# Designing a nanobody against an ABM domain protein

The target is an ABM domain-containing protein from Ceratobasidiaceae, possibly one domain of a longer chain. The site combines a helical face (Glu64, Glu67, Lys68, His72, Asp73, Ile76, Gln77, Leu80), a loop (Pro85 to Ile87) and a strand (Ala88 to Lys91).

Target sequence: MSNRYIVYITLTPKSSELLEDVRQVMLNTREMFLGLQGSISHDVGVTDGKVHVIETYESAADAERFEKIPEHDEMIQKLLPIVTPDIAVVKLSTVGASR

Starting nanobody: QVQLVESGGGLVQPGGSLRLSCVASGFGDDWLFMNWFRQAPGKEREFVAGVYRRGGIPYYADSVKGRFTVSRDDAKNTVYLQMNSLKPEDTGVYYCKRQDENGGRSLWGQGTQVTVSS

Predicted complex (target, then binder):
Amino acid sequence: MSNRYIVYITLTPKSSELLEDVRQVMLNTREMFLGLQGSISHDVGVTDGKVHVIETYESAADAERFEKIPEHDEMIQKLLPIVTPDIAVVKLSTVGASR
Amino acid sequence: QVQLVESGGGLVQPGGSLRLSCVASGFGDDWLFMNWFRQAPGKEREFVAGVYRRGGIPYYADSVKGRFTVSRDDAKNTVYLQMNSLKPEDTGVYYCKRQDENGGRSLWGQGTQVTVSS
């Protein structure tokens, strides 16, 4: 059982009025994400006026593959007009399998 | 060792142009965004423009749209800021900032002074 690979993204809307728009971009991306080889889960939450996204993959290579497809670039183009430019991204491998 | 070095600042008259460079050394392919910020005396740093690594997608603050252009040369590990139609309010120290993928770590350059004055 290999460790899983997590990409955690924090998105700050340019204004409070854009929070729902940012959340919807990420929710609209979920079906495409879950159809990818090696995707495990795509979780979207909101707290403190920010949208948090947790992408879980079978491996780092799966995450790298997602970053290179045109659909990923399309998602980024939809986000850039509505979020602040300092998009926080944390990448990590899990320690030991929980399930 | 990873470094960011800005250059190309200077004194220019209103309406003039400058091209800033941000050269990265010691970097791999793990960066995600390269951003330009500026800071006027007594003010906080403010976002100016940036570029997303994949596809080279640029994005701009409203105050510079149509006047500034971000571009990059991946072979030289360099991001450029072409500044046209400069105004006195564009005066400040311009910094490049790298947003990389590991731990959300941010790296700043030392900055280059831009002065727009008659």

Nothing here was tested at the bench: every structure and effect on binding is a model's prediction. Numbering runs sequentially along each chain, without an antibody scheme. Mutations always refer to the binder.

## Step 1: R54H+G103L

Arg54 lies in CDR2 and Gly103 in CDR3. The starting design has no reliable pose, so their contacts are unknown. For this variant, binding is predicted to be far better, and both mutations are kept.

His54 hydrogen-bonds to target Glu67 and rests against Glu67 and Lys68, while Leu103 makes no lasting contact. Histidine is the likelier contributor, but the two are not tested separately.

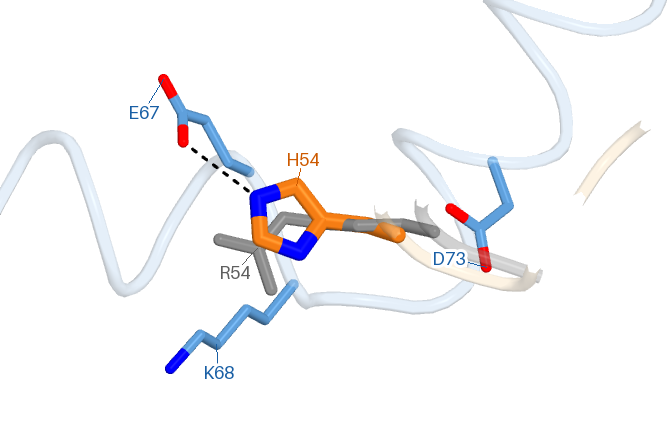
R54H near target Glu67, Lys68 and Asp73, with the old side chain gray, the new one orange and target residues blue. Here and below, any dashes link polar atoms that lie close in one sampled model; the text follows the consensus of the predictions, so the two can differ.

## Step 2: N35R

Asn35 in CDR1 hydrogen-bonds to the backbone of target Pro85. The prediction marks N35R as probably a worse binder, and it is dropped.

Arginine reaches the backbones of both Pro85 and Ile87, and binder Tyr59 gains contact with Pro85. These gains do not explain the decline, though confining a long, charged side chain may be costly.

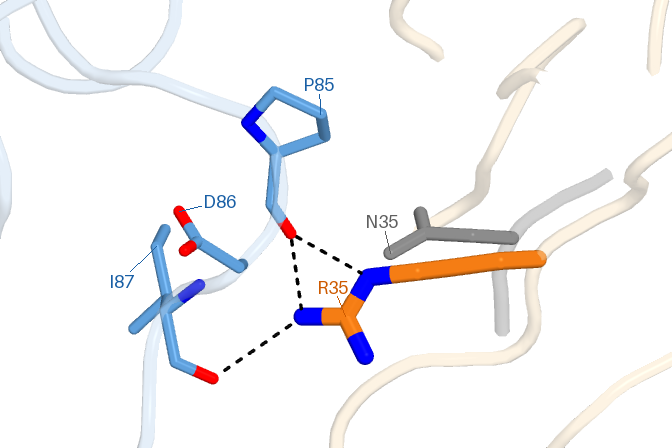
N35R beside target Pro85, Asp86 and Ile87.

## Step 3: L32E+Y52N

Leu32 in CDR1 touches target Glu67 and Val89. Tyr52 in CDR2 hydrogen-bonds to His72 and lies against Ile76. With both mutations in place, the binder is predicted to fall far below the best design so far.

No dependable pose remains. An acid near Glu67 or the loss of a ring against Ile76 could each be responsible.

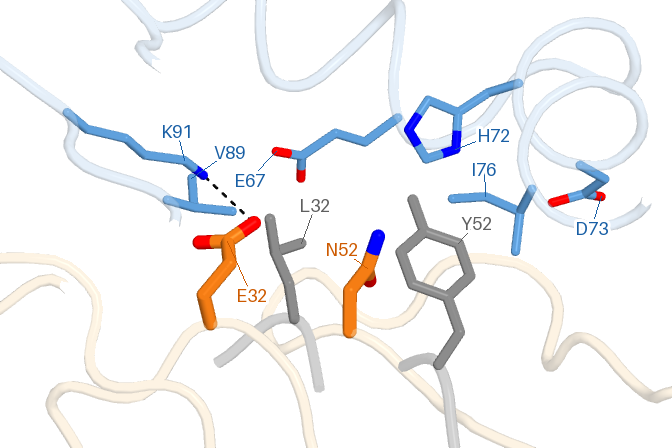
L32E+Y52N with target Glu67, His72, Asp73, Ile76, Val89 and Lys91.

## Step 4: F33P

Phe33 in CDR1 sits against target Ile87. For the F33P variant, the computed interface is far worse.

The model cannot place the binder with confidence. Proline removes the aromatic ring and restricts the backbone, and either effect could matter.

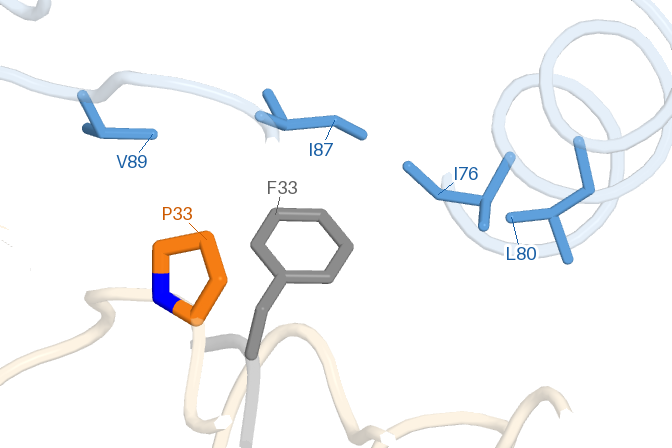
F33P with target Ile76, Leu80, Ile87 and Val89.

## Step 5: E101Y

Glu101 in CDR3 lies along target Val89 and Lys91, with a backbone-to-backbone hydrogen bond to Lys91. The model rates E101Y as probably a better binder, and it is carried forward.

Tyrosine keeps these contacts, and its ring plausibly covers valine and the hydrocarbon stem of lysine better. Elsewhere, binder Lys97 gains a salt bridge to Asp86, Gln99 bonds to the Ile87 backbone, and Tyr59 meets Pro85. Binder Asn35 and His54 lose their hydrogen bonds to Pro85 and Glu67.

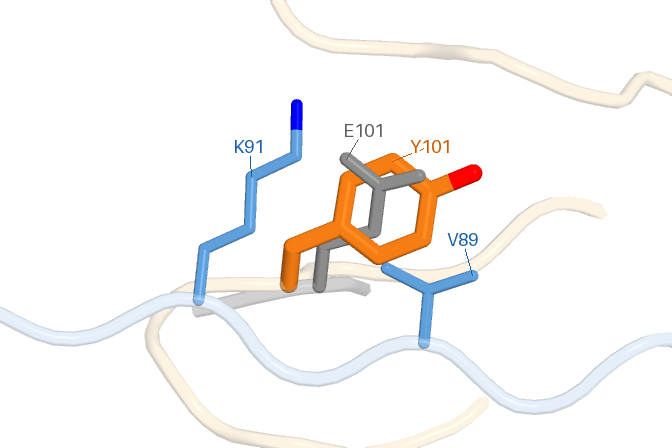
E101Y beside target Val89 and Lys91.

## Step 6: H54Y

His54 now rests on target Glu67 and Lys68. With H54Y in place, the binder is predicted to outbind the best design so far, which it replaces.

Tyrosine touches the same residues. A larger ring may cover their stems more fully while leaving their charged tips in water.

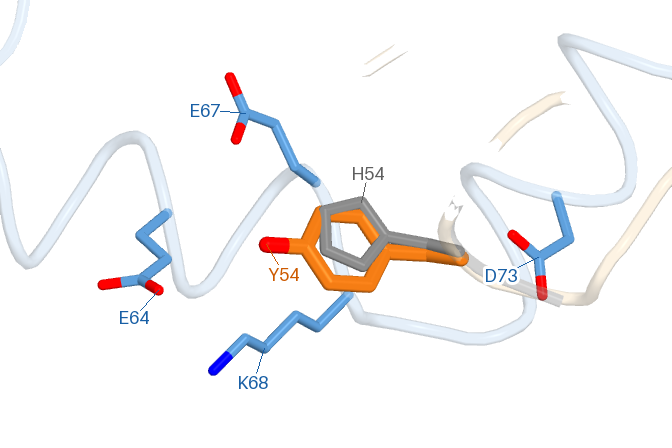
H54Y with target Glu64, Glu67, Lys68 and Asp73.

## Step 7: G55N+N102K

Gly55 in CDR2 grazes target Asp73, and Asn102 in CDR3 grazes Lys91. For this variant, predicted binding is worse, so neither is kept.

Asn55 and binder Tyr52 settle against Asp73, but Tyr52 loses its bond to the Glu67 backbone and Ile57 leaves Asp73 and Ile76. Lys102 remains peripheral. Crowding in CDR2 is plausible, although repulsion between Lys102 and target Lys91 cannot be excluded.

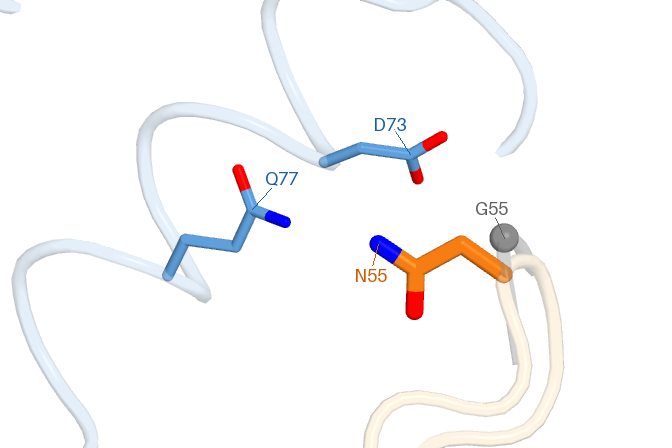
G55N near target Asp73 and Gln77.

## Step 8: I57V

Ile57 in CDR2 spans target Asp73, Ile76 and Gln77. The prediction for I57V is probably a worse binder, and isoleucine stays.

Valine retains only Gln77. One carbon smaller, it seems too short to cover this stretch of helix.

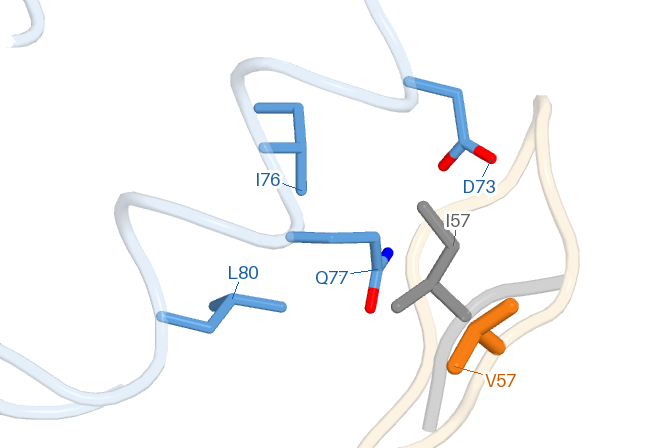
I57V with target Asp73, Ile76, Gln77 and Leu80.

## Step 9: Y52R

Tyr52 hydrogen-bonds to target His72 and the Glu67 backbone, and lies against His72 and Ile76. With Y52R in place, the binder is expected to do far worse than the best design so far.

The pose becomes unreliable. Despite the acids nearby, a flexible, charged chain seems a poor substitute for a ring against Ile76.

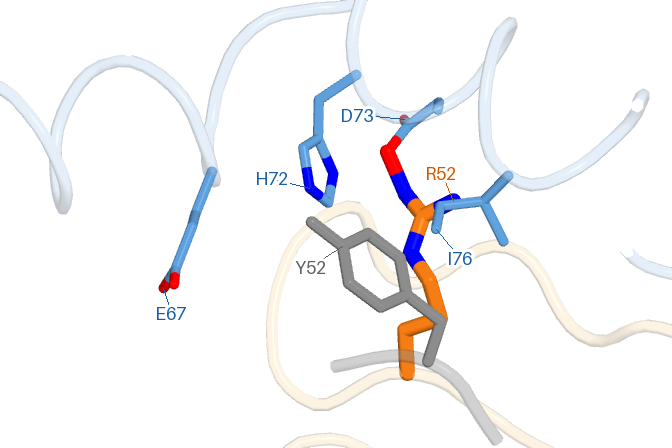
Y52R with target Glu67, His72, Asp73 and Ile76.

## Step 10: Y54R+I57V

Tyr54 covers target Glu67 and Lys68, while Ile57 covers Asp73, Ile76 and Gln77. For the double variant, the modelled interface is far worse.

Arg54 leaves Glu67, bonds to the Lys68 backbone and forms a salt bridge with Asp73. Val57 only brushes Gln77 and Leu80. Binder Tyr52 trades its Glu67 bond for one to Asp73, and Tyr101 loses its backbone bond to Lys91. The drop exceeds that of I57V alone, suggesting that arginine adds a cost despite its salt bridge.

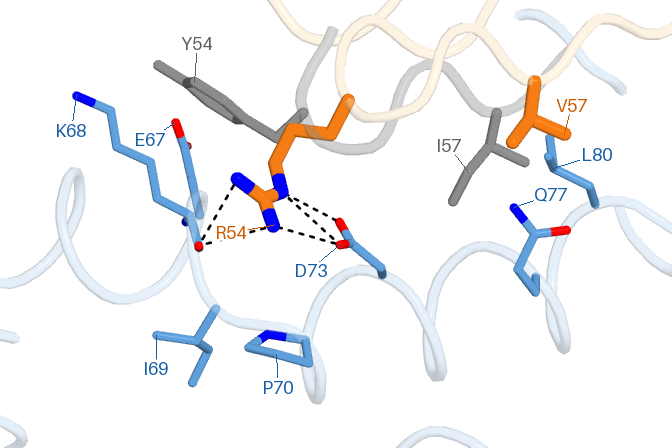
Y54R+I57V with target Glu67, Lys68, Ile69, Pro70, Asp73, Gln77 and Leu80.

## Step 11: Y52K

Here lysine replaces the tyrosine that meets target Glu67, His72 and Ile76. The model marks Y52K as probably a worse binder, and it is set aside.

Lysine preserves those contacts and adds a salt bridge to Asp73, while binder Tyr54 bonds to Glu64. However, Ile57 loses Ile76 and Tyr101 loses its backbone bond to Lys91. A rigid ring may support the wider interface better.

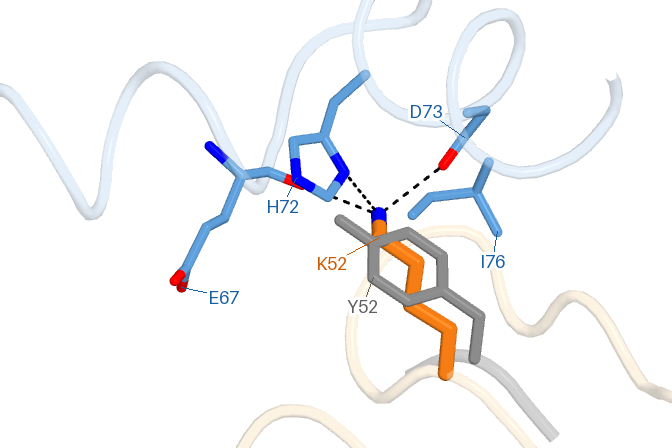
Y52K with target Glu67, His72, Asp73 and Ile76.

## Step 12: L32R

Leu32 now touches target Glu67. With L32R in place, predicted binding falls far short of the best design so far.

No trustworthy pose emerges. Arginine might have paired with Glu67, but its length, or its charge near target Lys91, may count against it.

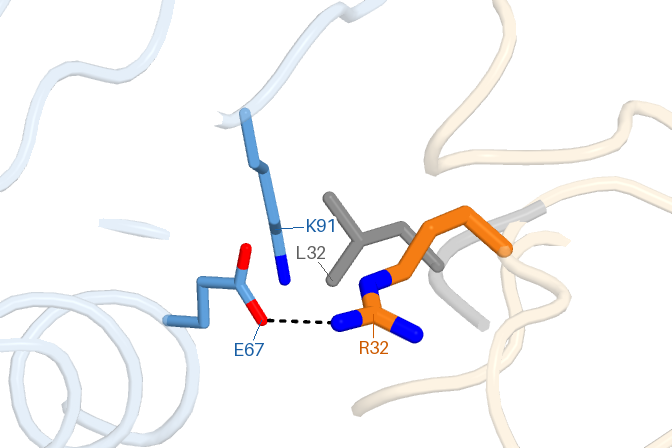
L32R near target Glu67 and Lys91.

## Step 13: L32H+Y59T

Leu32 rests on target Glu67, and Tyr59 in CDR2 on Leu80 and Pro85. For this variant, the interface is predicted to be far worse.

The binder has no settled pose. Both mutations probably weaken nonpolar contact, and their effects cannot be separated.

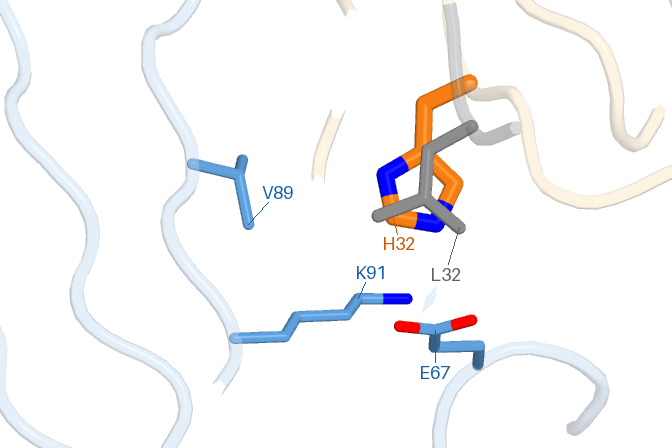
L32H with target Glu67, Val89 and Lys91.

## Step 14: Y52W

Tryptophan replaces Tyr52, the partner of target Glu67, His72 and Ile76. The prediction reads as probably a neutral change, and tyrosine stays.

Trp52 lies against all of these and hydrogen-bonds to Asp73 instead of Glu67 and His72. Binder Leu32 regains Val89, while Tyr59 loses Pro85, and Gln99 and Tyr101 lose bonds to the strand backbone. Aromatic bulk seems to matter more at position 52 than a particular hydrogen bond.

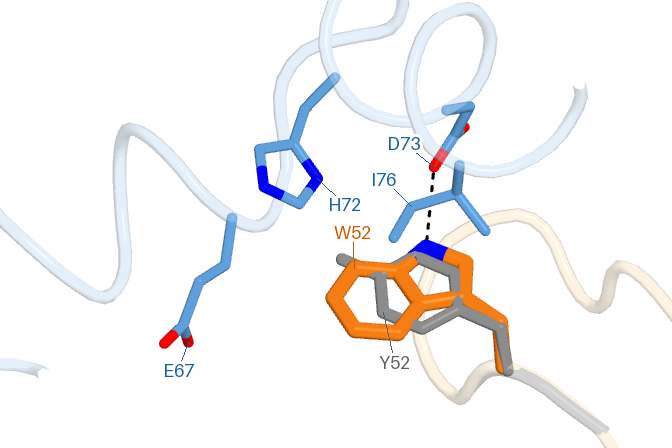
Y52W with target Glu67, His72, Asp73 and Ile76.

## Step 15: K97R

Lys97 in CDR3 touches target Asp86 and forms a salt bridge with it. With K97R in place, the binder is predicted to roughly match the best design so far, which is retained.

Arginine only skims Pro85, and framework Phe37 also loses Asp86. The salt bridge may therefore contribute little.

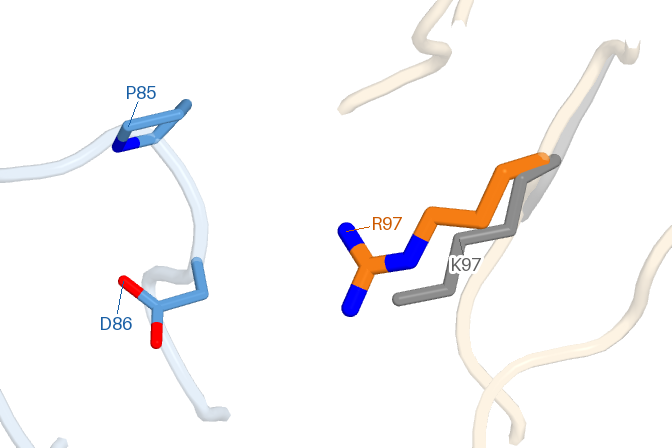
K97R near target Pro85 and Asp86.

## Step 16: L32S+Y101F

Leu32 touches target Glu67, while Tyr101 covers Val89 and Lys91 and bonds to the Lys91 backbone. For this variant, computed binding is worse, and both mutations are dropped.

Serine hardly reaches Glu67 or Lys91. Phe101 keeps the packing but loses the backbone bond, which does not involve tyrosine's hydroxyl, so the binder has probably shifted. Its Phe37 and Lys97 stop packing against Asp86, while Asn35 and Tyr54 gain bonds to Pro85 and Glu67. Either mutation could cause the decline.

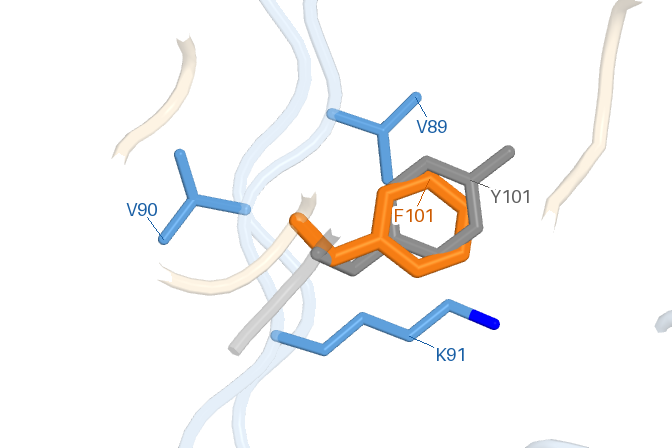
Y101F beside target Val89, Val90 and Lys91.

## Step 17: L32N

Asparagine, similar in size but polar, replaces the leucine against target Glu67. The model rates L32N as probably a far worse binder, and leucine stays.

Asn32 hydrogen-bonds to Lys91 but leaves Glu67, and binder Tyr101 loses its backbone bond to Lys91. As with the other replacements here, losing leucine's nonpolar surface is a likely cost.

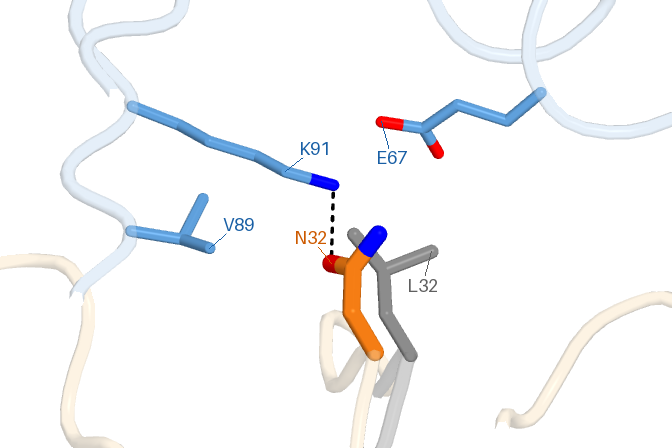
L32N with target Glu67, Val89 and Lys91.

## The resulting design

The overall best comes from step 6 and differs from the start by R54Y+E101Y+G103L. It has a confident modelled interface and is predicted to bind far better.

Final nanobody: QVQLVESGGGLVQPGGSLRLSCVASGFGDDWLFMNWFRQAPGKEREFVAGVYRYGGIPYYADSVKGRFTVSRDDAKNTVYLQMNSLKPEDTGVYYCKRQDYNLGRSLWGQGTQVTVSS

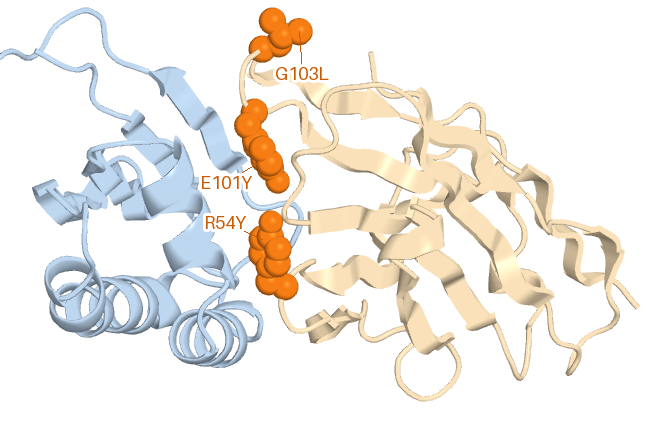
The final complex, with the target pale blue, the binder pale orange and side chains that differ from the start as orange spheres.

## What the target wants

On the helical face, the predictions favor rings and nonpolar bulk, even beside charged residues. Binder position 52 takes tyrosine or tryptophan against target His72 and Ile76. Position 54 prefers tyrosine over Glu67 and Lys68, position 57 isoleucine along Asp73, Ile76 and Gln77, and position 32 leucine against Glu67.

On the strand, they favor binder Tyr101 over target Val89 and Lys91, in a design where Gln99 bonds to the Val89 backbone and Asp30 pairs with Lys91. At the loop, binder Phe33 covers Ile87, Phe47 and Tyr59 meet Pro85, and Asn35, Phe37 and Lys97 meet Asp86. Of these loop contacts, only positions 33, 35 and 97 are varied alone, and 97 tolerates arginine.

The predictions argue against polar or charged residues at 32, proline at 33, arginine at 35, positive charge at 52, a return to arginine at 54, and shortening Ile57. A new salt bridge to target Asp73 does not make up for a lost ring in either variant that forms one.